A largely helical protein surface poses a mixed chemical problem: nonpolar side chains that are best shielded from water lie beside charged and polar groups that are costly to bury without a partner. A binder has to satisfy both kinds with one set of loops. Here the surface belongs to a plasmid stabilization protein from Alphaproteobacteria, and the binder is an antibody Fv. None of these antibodies has been made or assayed; their structures and binding effects are all predictions.

Target sequence: MPRILRRPLFVEDLYATWTFIASDNESAANHLLSELEDRYRMLAELPQLGTRRFNRYPSLRLFPFRRYLIIYQPLDTGDGIELIRLLHAARDYRRFFDD

Starting Fv: VH: QVQLVQSGAEVKKPGSSVKVSCKASGYTFDDLNISWVRQAPGQGLEYLGIIYPIYDFANYNEKFKGRVTITADKSTSTAYMELSSLRSEDTAVYYCARKIVRDDSSGLGTAVWGQGTMVTVSS VL: DVVMTQSPLSLPVTLGQPASISCRSSQSVEELNGIKMLYWFQQRPGQSPRRLIYEVSNRDSGVPDRFSGSGSGTDFTLKISRVEAEDVGVYYCMQLSKSPHTFGQGTKLEIK

Predicted starting complex, target first:
Amino acid sequence: MPRILRRPLFVEDLYATWTFIASDNESAANHLLSELEDRYRMLAELPQLGTRRFNRYPSLRLFPFRRYLIIYQPLDTGDGIELIRLLHAARDYRRFFDD
Amino acid sequence: QVQLVQSGAEVKKPGSSVKVSCKASGYTFDDLNISWVRQAPGQGLEYLGIIYPIYDFANYNEKFKGRVTITADKSTSTAYMELSSLRSEDTAVYYCARKIVRDDSSGLGTAVWGQGTMVTVSS
Amino acid sequence: DVVMTQSPLSLPVTLGQPASISCRSSQSVEELNGIKMLYWFQQRPGQSPRRLIYEVSNRDSGVPDRFSGSGSGTDFTLKISRVEAEDVGVYYCMQLSKSPHTFGQGTKLEIK
């Protein structure tokens, strides 16, 4: 089974997204997170599907999911992924990796 | 380093309102989901609500709905909590907090709390 | 609301001895995509709270390895393998799986 590691900020992004949608429609929030999970399980099986967009972080990949971007990287071991961030697609995602 | 600096102590009369500020530095404000928690003297912690600046959206503890308003000003990197119709039982230290500061090289996140703002409600 | 019940509320401990704090939730702390949103905080006298343990069992940065968390479902535990003088304070569990987020009542740890 492929490994899925989750960074703390990804977990926080996940919760923020759920809470925002659930304030209006809890069932829609639950459904969206279920679909999101299906997508990143697919990415764990096929880690190269996402697009490289981060020159300073060449292992990071970006995969669109509805109005969101899944930011992740393949594990060096080749047996899965590490989930980094879940960002709204309208944001300038590059600034989140500029320290 | 992320820091959260809160406004100073306040003394208020019953029935009035208080607005506490929480200024964030060292990180982009859009990324800082700020929670508000209070602690009455000698008591435990009580959650008031959280703001998600990316969504311009606040979620509240129902016990305070209608009396608490949490907002953010992205231009000044400042979150605000306003509590209205103050009562003596609202006397407490009010904290802003960030659960995760930033993912560090070890993969561990750290939480940051403001220094607290004492709000005293007395006749 | 999810009610978080801590036991004991007062915990006198001899230096160097173990301490154990229980936290029980009124509802199962459900996973959000495989993550249990259960946290432990420490508040030393006169200080702001700080996070000790996140997601049941992970120590925060700078937290000594004598602190450990465990549990699942409705039952969670914070353990200190050897209590030191600096561990005096109040310990809170907190759940974030349901709105509103809720804290336990706190457990005051004291040195005998």

Numbering is sequential along each chain. Antibody residues are marked VH or VL, and unmarked residues belong to the target. Each mutant is built on the current lead, initially the starting Fv, and compared with it.

Leucine in place of VL Ser99, in CDR-L3, is predicted to be helpful. The serine has no lasting contact with the target, whereas leucine lies against Trp18 and Thr19. The likely benefit is that a longer, nonpolar side chain covers helix surface that serine leaves exposed. This mutant becomes the current lead.

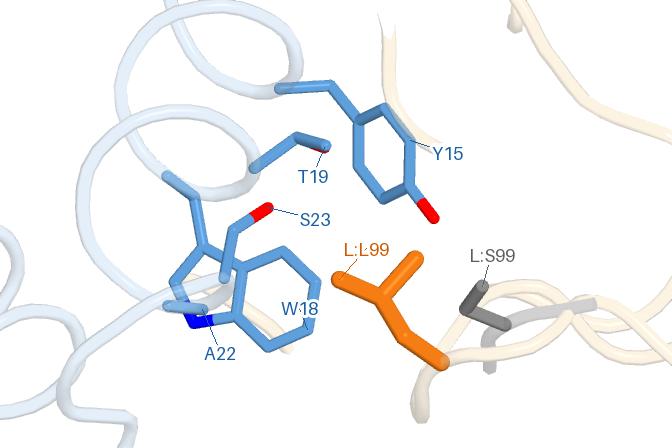
Leucine (orange, new) in place of VL Ser99 (gray, old), with target residues including Trp18, Thr19 and Ala22 in blue. The close-ups each come from a single predicted structure, whose polar contacts are dashed; the discussion ignores those that don't recur across predictions.

With tyrosine in place of VH Leu32 and isoleucine in place of VH Lys99, the modelled interaction gets stronger. The tyrosine ring in CDR-H1 rests on Leu9 and Glu12, where leucine has no steady hold. In CDR-H3, isoleucine gives up the lysine's salt bridge to Glu12, but the VH Asn33 backbone now hydrogen-bonds to that glutamate. New packing plausibly outweighs the lost ion pair, though the two effects cannot be separated. Both mutations are kept.

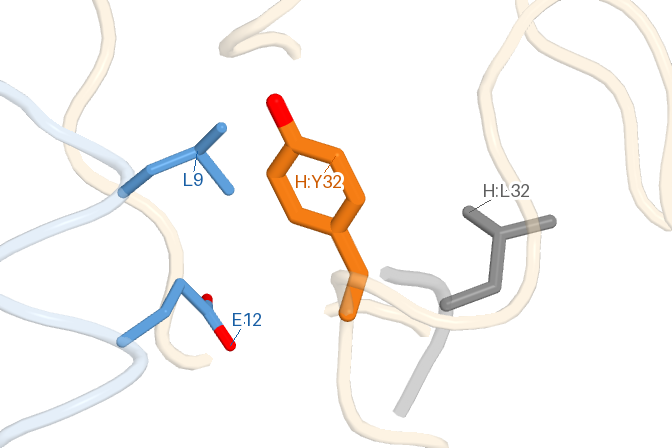
Tyrosine in place of VH Leu32, beside Leu9 and Glu12.

A mutant with lysine in place of both VH Asp31 and VH Val101, and phenylalanine in place of VL His101, comes out far behind in the prediction. The aspartate's salt bridge to Arg85 gives way to two neighboring positive charges. Phenylalanine cannot supply the histidine's hydrogen bond to Tyr15 and meets Trp18 instead. A new salt bridge from VH Lys101 to Glu12 apparently falls short of compensating.

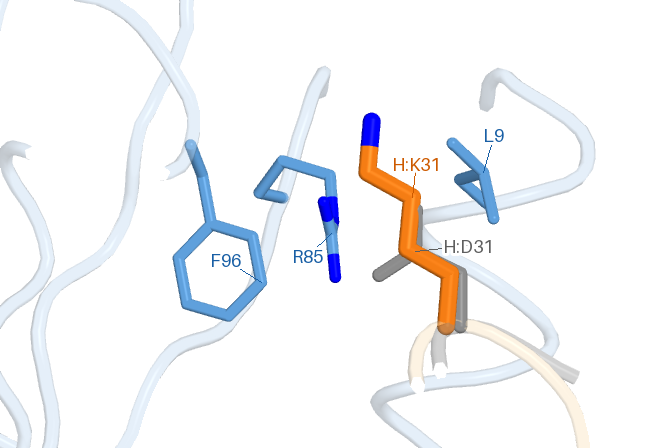
Lysine in place of VH Asp31, with Leu9, Arg85 and Phe96.

Tryptophan in place of both VH Phe57 and VL Asn33, with glutamine in place of VH Ile100, is predicted to be very harmful. In CDR-L1, the asparagine hydrogen-bonds to Tyr40 and the Leu33 backbone, while tryptophan offers only packing. The other tryptophan loses the phenylalanine's contact with Thr19, and glutamine stays on Tyr15. Hydrogen bonds to Glu12 and Ser23 also disappear, suggesting that the added bulk disturbs the wider fit.

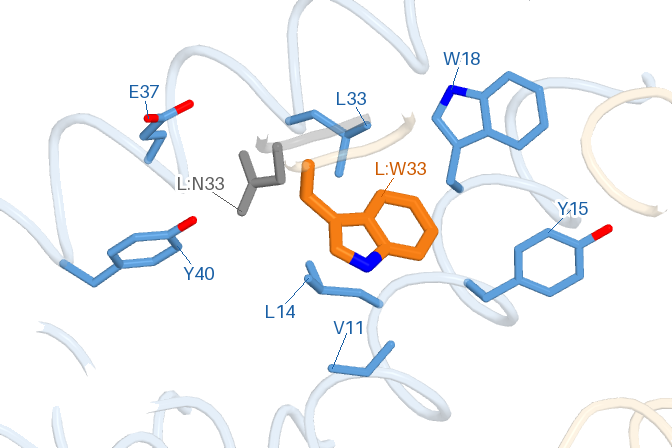
Tryptophan in place of VL Asn33, near Leu14, Tyr15, Leu33 and Tyr40.

With glutamate in place of VH Asp30, leucine in place of VH Tyr32 and tyrosine in place of VH Arg102, the modelled interaction gets much weaker. Glutamate preserves the salt bridge to Arg95, and the new tyrosine touches Pro8 as well as Val11. Leucine, however, leaves Leu9 and only grazes Glu12, and CDR-L3 loses its hydrogen bonds to Tyr15. The result is consistent with a preference for a ring at VH position 32.

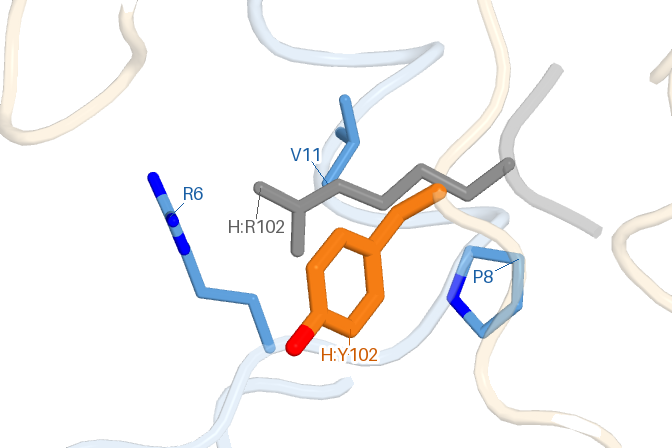
Tyrosine in place of VH Arg102, with Arg6, Pro8 and Val11.

Glutamate in place of VH Asp30, lysine in place of VH Asn33 and tyrosine in place of VL Met37 together come out far behind in the prediction. No reliable binding arrangement emerges, so the new contacts are unknown. In the current lead, the asparagine hydrogen-bonds to Glu12 and the methionine lies against Tyr15; larger side chains may not fit there.

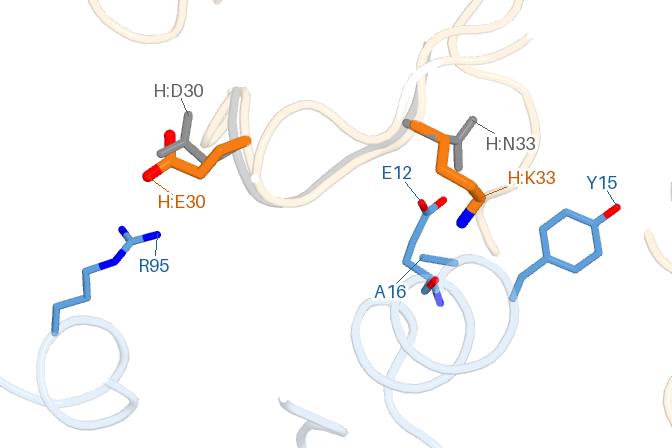
Lysine in place of VH Asn33 and glutamate in place of VH Asp30, overlaid on the current lead's pose with Glu12, Tyr15, Ala16 and Arg95.

Aspartate in place of VH Tyr52, alanine in place of VL Met37 and valine in place of VL His101 are jointly predicted to be very harmful. All three original residues touch Tyr15, and the tyrosine also covers Ala16 and Thr19. The mutant cannot be placed on the target with confidence. Shrinking several neighbors of Tyr15 while adding a charge beside it is a plausible cause.

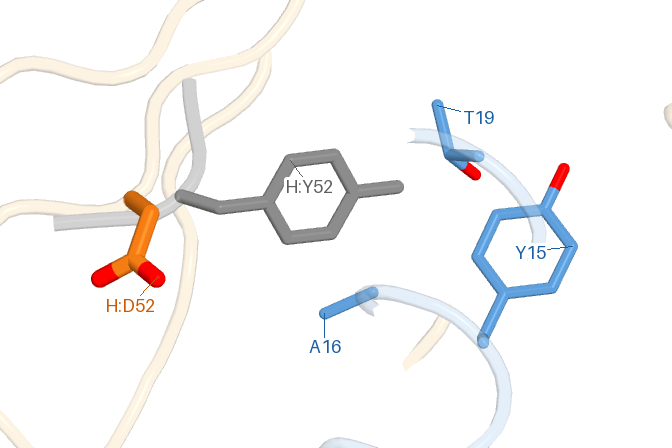
Aspartate in place of VH Tyr52, overlaid on the current lead's pose with Tyr15, Ala16 and Thr19.

Phenylalanine in place of VH Tyr55, paired with tyrosine in place of VL Leu96, makes the modelled interaction much weaker. Phenylalanine lacks the hydroxyl that bonds to Thr17, and the new tyrosine adds bulk where the antibody backbone bonds to Tyr15. Either could matter, but the modelled complex is too uncertain to say.

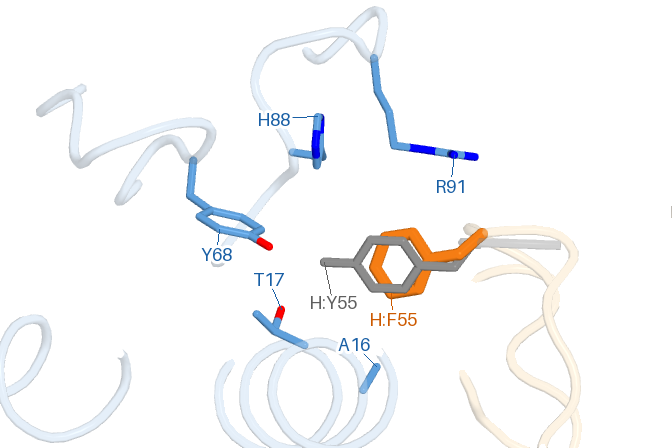
Phenylalanine in place of VH Tyr55, overlaid on the current lead's pose near Ala16, Thr17 and His88.

Serine in place of VH Arg102, glutamine in place of VL Asn33 and threonine in place of VL Leu99 are predicted to be harmless as a set. Serine retains contact with Val11 and adds hydrogen bonds to Glu12, while glutamine preserves the amide's bonds to Leu33 and Tyr40. Threonine surrenders most of the leucine's packing against Trp18, Thr19 and Ala22. Gains and losses may cancel, and the current lead is unchanged.

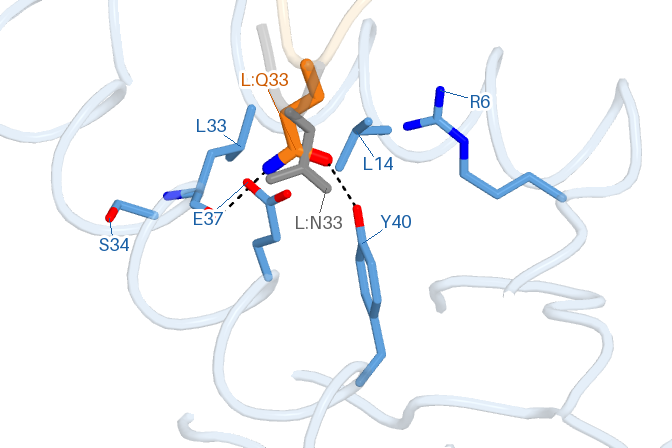
Glutamine in place of VL Asn33, near Arg6, Leu14, Leu33 and Tyr40.

A mutant carrying phenylalanine in place of VH Tyr52, leucine in place of VH Ile54 and isoleucine in place of VL Leu99 comes out about level in the prediction. Phenylalanine keeps the ring's packing without the hydrogen bond to Thr19, which therefore seems dispensable. Leucine trades contacts with Arg91 and Phe96 for glancing ones nearby, and isoleucine still covers Trp18 and Thr19. None is carried forward.

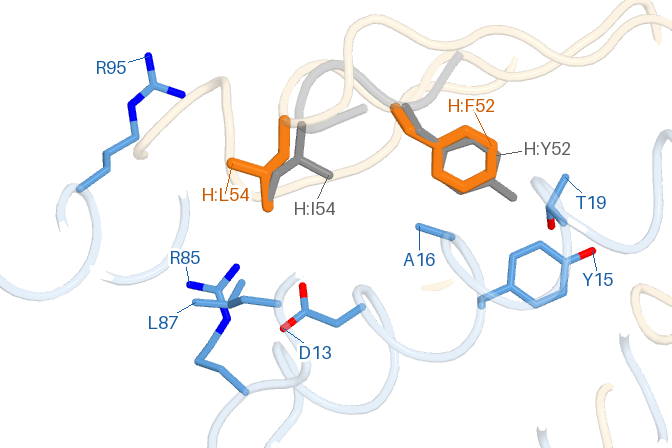
Phenylalanine in place of VH Tyr52 and leucine in place of VH Ile54, near Tyr15, Thr19, Arg85 and Leu87.

With lysine in place of VH Asp31, tryptophan in place of VH Asp104 and tyrosine in place of VL Lys98, the modelled interaction gets far weaker. These mutations remove the salt-bridge partners of Arg85 and Glu26 and put a large ring where an aspartate touches Pro8. Poorer charge matching is a reasonable suspect, although there is no trustworthy structure to confirm it.

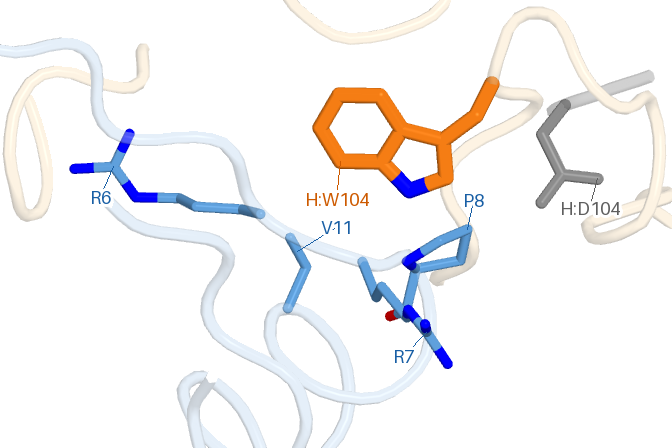
Tryptophan in place of VH Asp104, overlaid on the current lead's pose with Arg6, Arg7, Pro8 and Val11.

Tryptophan in place of VH Tyr32, threonine in place of VH Tyr52 and arginine in place of VL Gly34 together come out ahead in the prediction. Tryptophan extends the packing on Leu9 and Glu12 to Pro8. Arginine reaches Arg6 and forms a salt bridge with Glu37, which glycine only brushes. Threonine, in CDR-H2, keeps Ala16 but releases Tyr15 and Thr19. The contacts alone do not show which change matters, and all three enter the current lead.

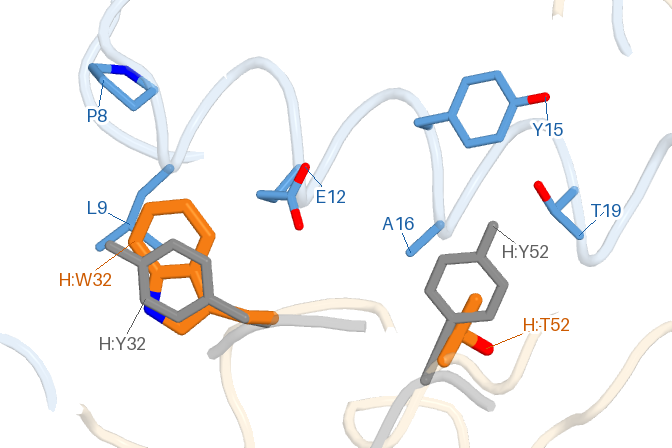
Threonine in place of VH Tyr52 and tryptophan in place of VH Tyr32, near Pro8, Leu9, Glu12 and Ala16.

Tyrosine in place of VH Asn33, serine in place of VH Phe57 and methionine in place of VL Asn33 are predicted to be very harmful in combination. In the current lead, the VH asparagine hydrogen-bonds to Glu12, the VL asparagine to Arg6 and Leu33, and the phenylalanine covers Thr19, Phe20 and Ser23. The mutant finds no dependable orientation, perhaps because it loses both amides and the ring at once.

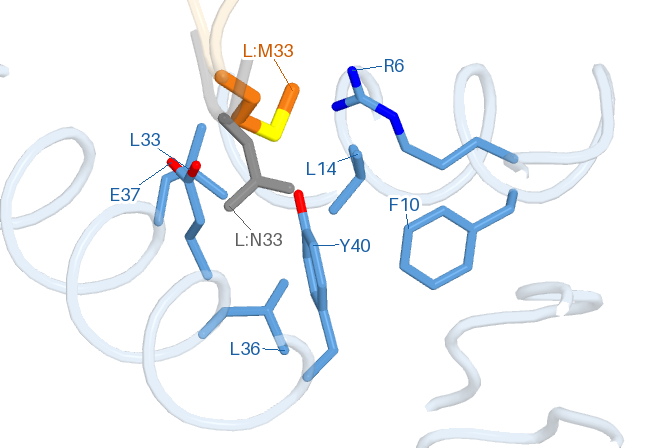
Methionine in place of VL Asn33, overlaid on the current lead's pose near Arg6, Leu14, Leu33 and Tyr40.

Tyrosine in place of VH Trp32 and glycine in place of VL Arg34 leave the modelled interaction about the same. The ring's contact with Pro8 and the salt bridge to Glu37 both vanish at little apparent cost. Because this mutant undoes two of the three mutations most recently adopted, it points to the third, VH Thr52, as the likely source of that gain. The threonine's sparser contacts do not explain why. The current lead keeps its tryptophan and arginine.

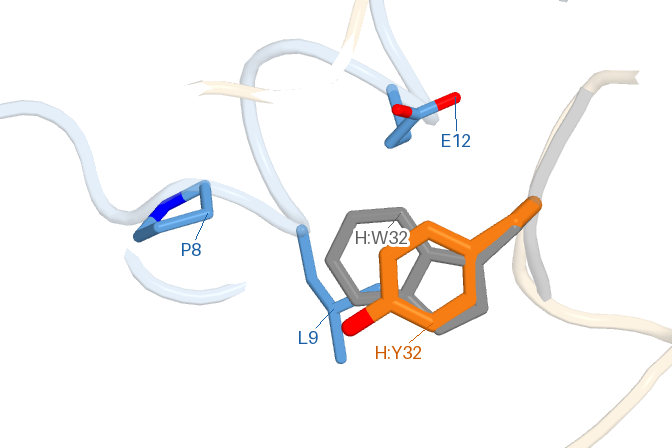
Tyrosine in place of VH Trp32, with Pro8, Leu9 and Glu12.

Leucine in place of VH Ile100 and histidine in place of VL Leu32 are predicted to be harmless. Leucine meets Tyr15 as isoleucine does, while histidine loses Tyr15 but stays against Trp18 and Leu33. Both positions seem to tolerate a replacement of similar size. Neither mutation is adopted.

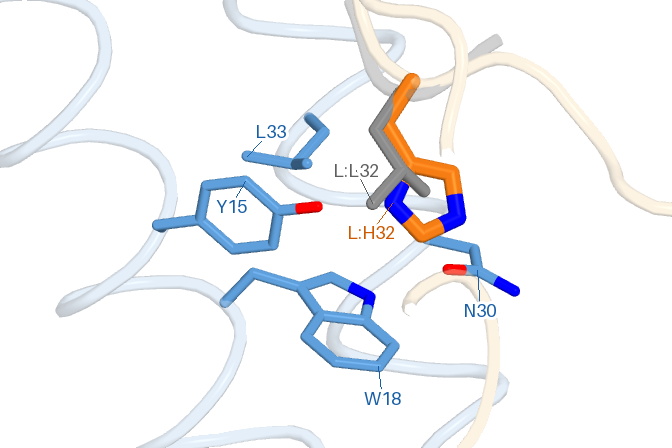
Histidine in place of VL Leu32, with Tyr15, Trp18, Asn30 and Leu33.

With tyrosine in place of VH Trp32, leucine in place of VH Thr52 and asparagine in place of VL His101, the modelled interaction gets stronger. Leucine reaches beyond Ala16 to Thr19 and Phe20. Asparagine keeps the histidine's hydrogen bond to Tyr15 without its packing, and VL Leu96 now rests on that ring. Tyrosine again holds Leu9 and Glu12 but not Pro8. A better aliphatic fit at VH position 52 is plausible, though no mutant isolates it. All three are kept.

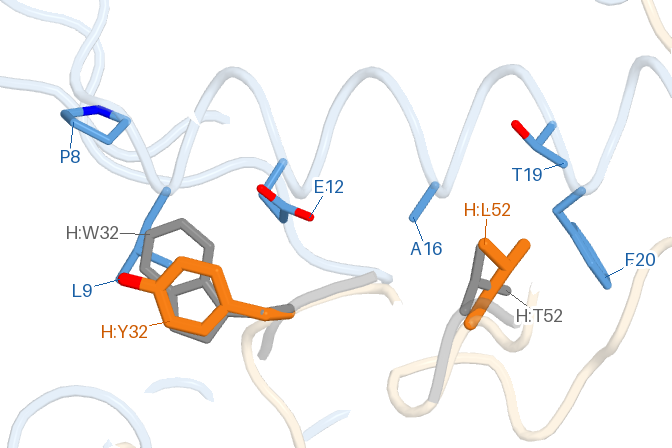
Tyrosine in place of VH Trp32 and leucine in place of VH Thr52, near Leu9, Glu12, Ala16, Thr19 and Phe20.

This mutant is the best of the series, far ahead of the starting Fv in the prediction and with a confidently modelled interface. It differs from the start by VH Tyr32, VH Leu52, VH Ile99, VL Arg34, VL Leu99 and VL Asn101.

Final Fv: VH: QVQLVQSGAEVKKPGSSVKVSCKASGYTFDDYNISWVRQAPGQGLEYLGIILPIYDFANYNEKFKGRVTITADKSTSTAYMELSSLRSEDTAVYYCARIIVRDDSSGLGTAVWGQGTMVTVSS VL: DVVMTQSPLSLPVTLGQPASISCRSSQSVEELNRIKMLYWFQQRPGQSPRRLIYEVSNRDSGVPDRFSGSGSGTDFTLKISRVEAEDVGVYYCMQLSKLPNTFGQGTKLEIK

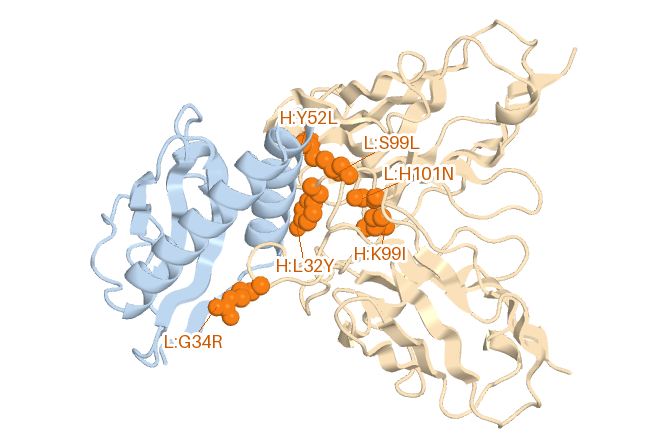
The final complex, with the target in pale blue, the Fv in pale orange and side chains that differ from the start as orange spheres.

The predictions favor a binder that covers the helix from Pro8 to Ser23 while satisfying its polar groups. For packing, they prefer an aromatic ring at VH 32 over Leu9 and Glu12, an uncharged, nonaromatic side chain at VH 52 over Ala16, and a leucine-like residue at VL 99 against Trp18. Every lead also retains the rings of VH Tyr55 and VH Phe57. For polar recognition, the better designs have aspartate at VH 31 opposite Arg85, asparagine at VH 33 beside Glu12, an amide at VL 33 near Leu33 and Tyr40, and a hydrogen-bonding partner for Tyr15 at VL 101.

The features to avoid are less certain, because each appears only alongside other mutations. The predictions disfavor a positive charge facing Arg85, bulky replacements for the asparagines at VH 33 and VL 33, and changes that deprive Tyr15 of its hydrogen bonds. A larger ring or an extra salt bridge does not by itself ensure stronger predicted binding.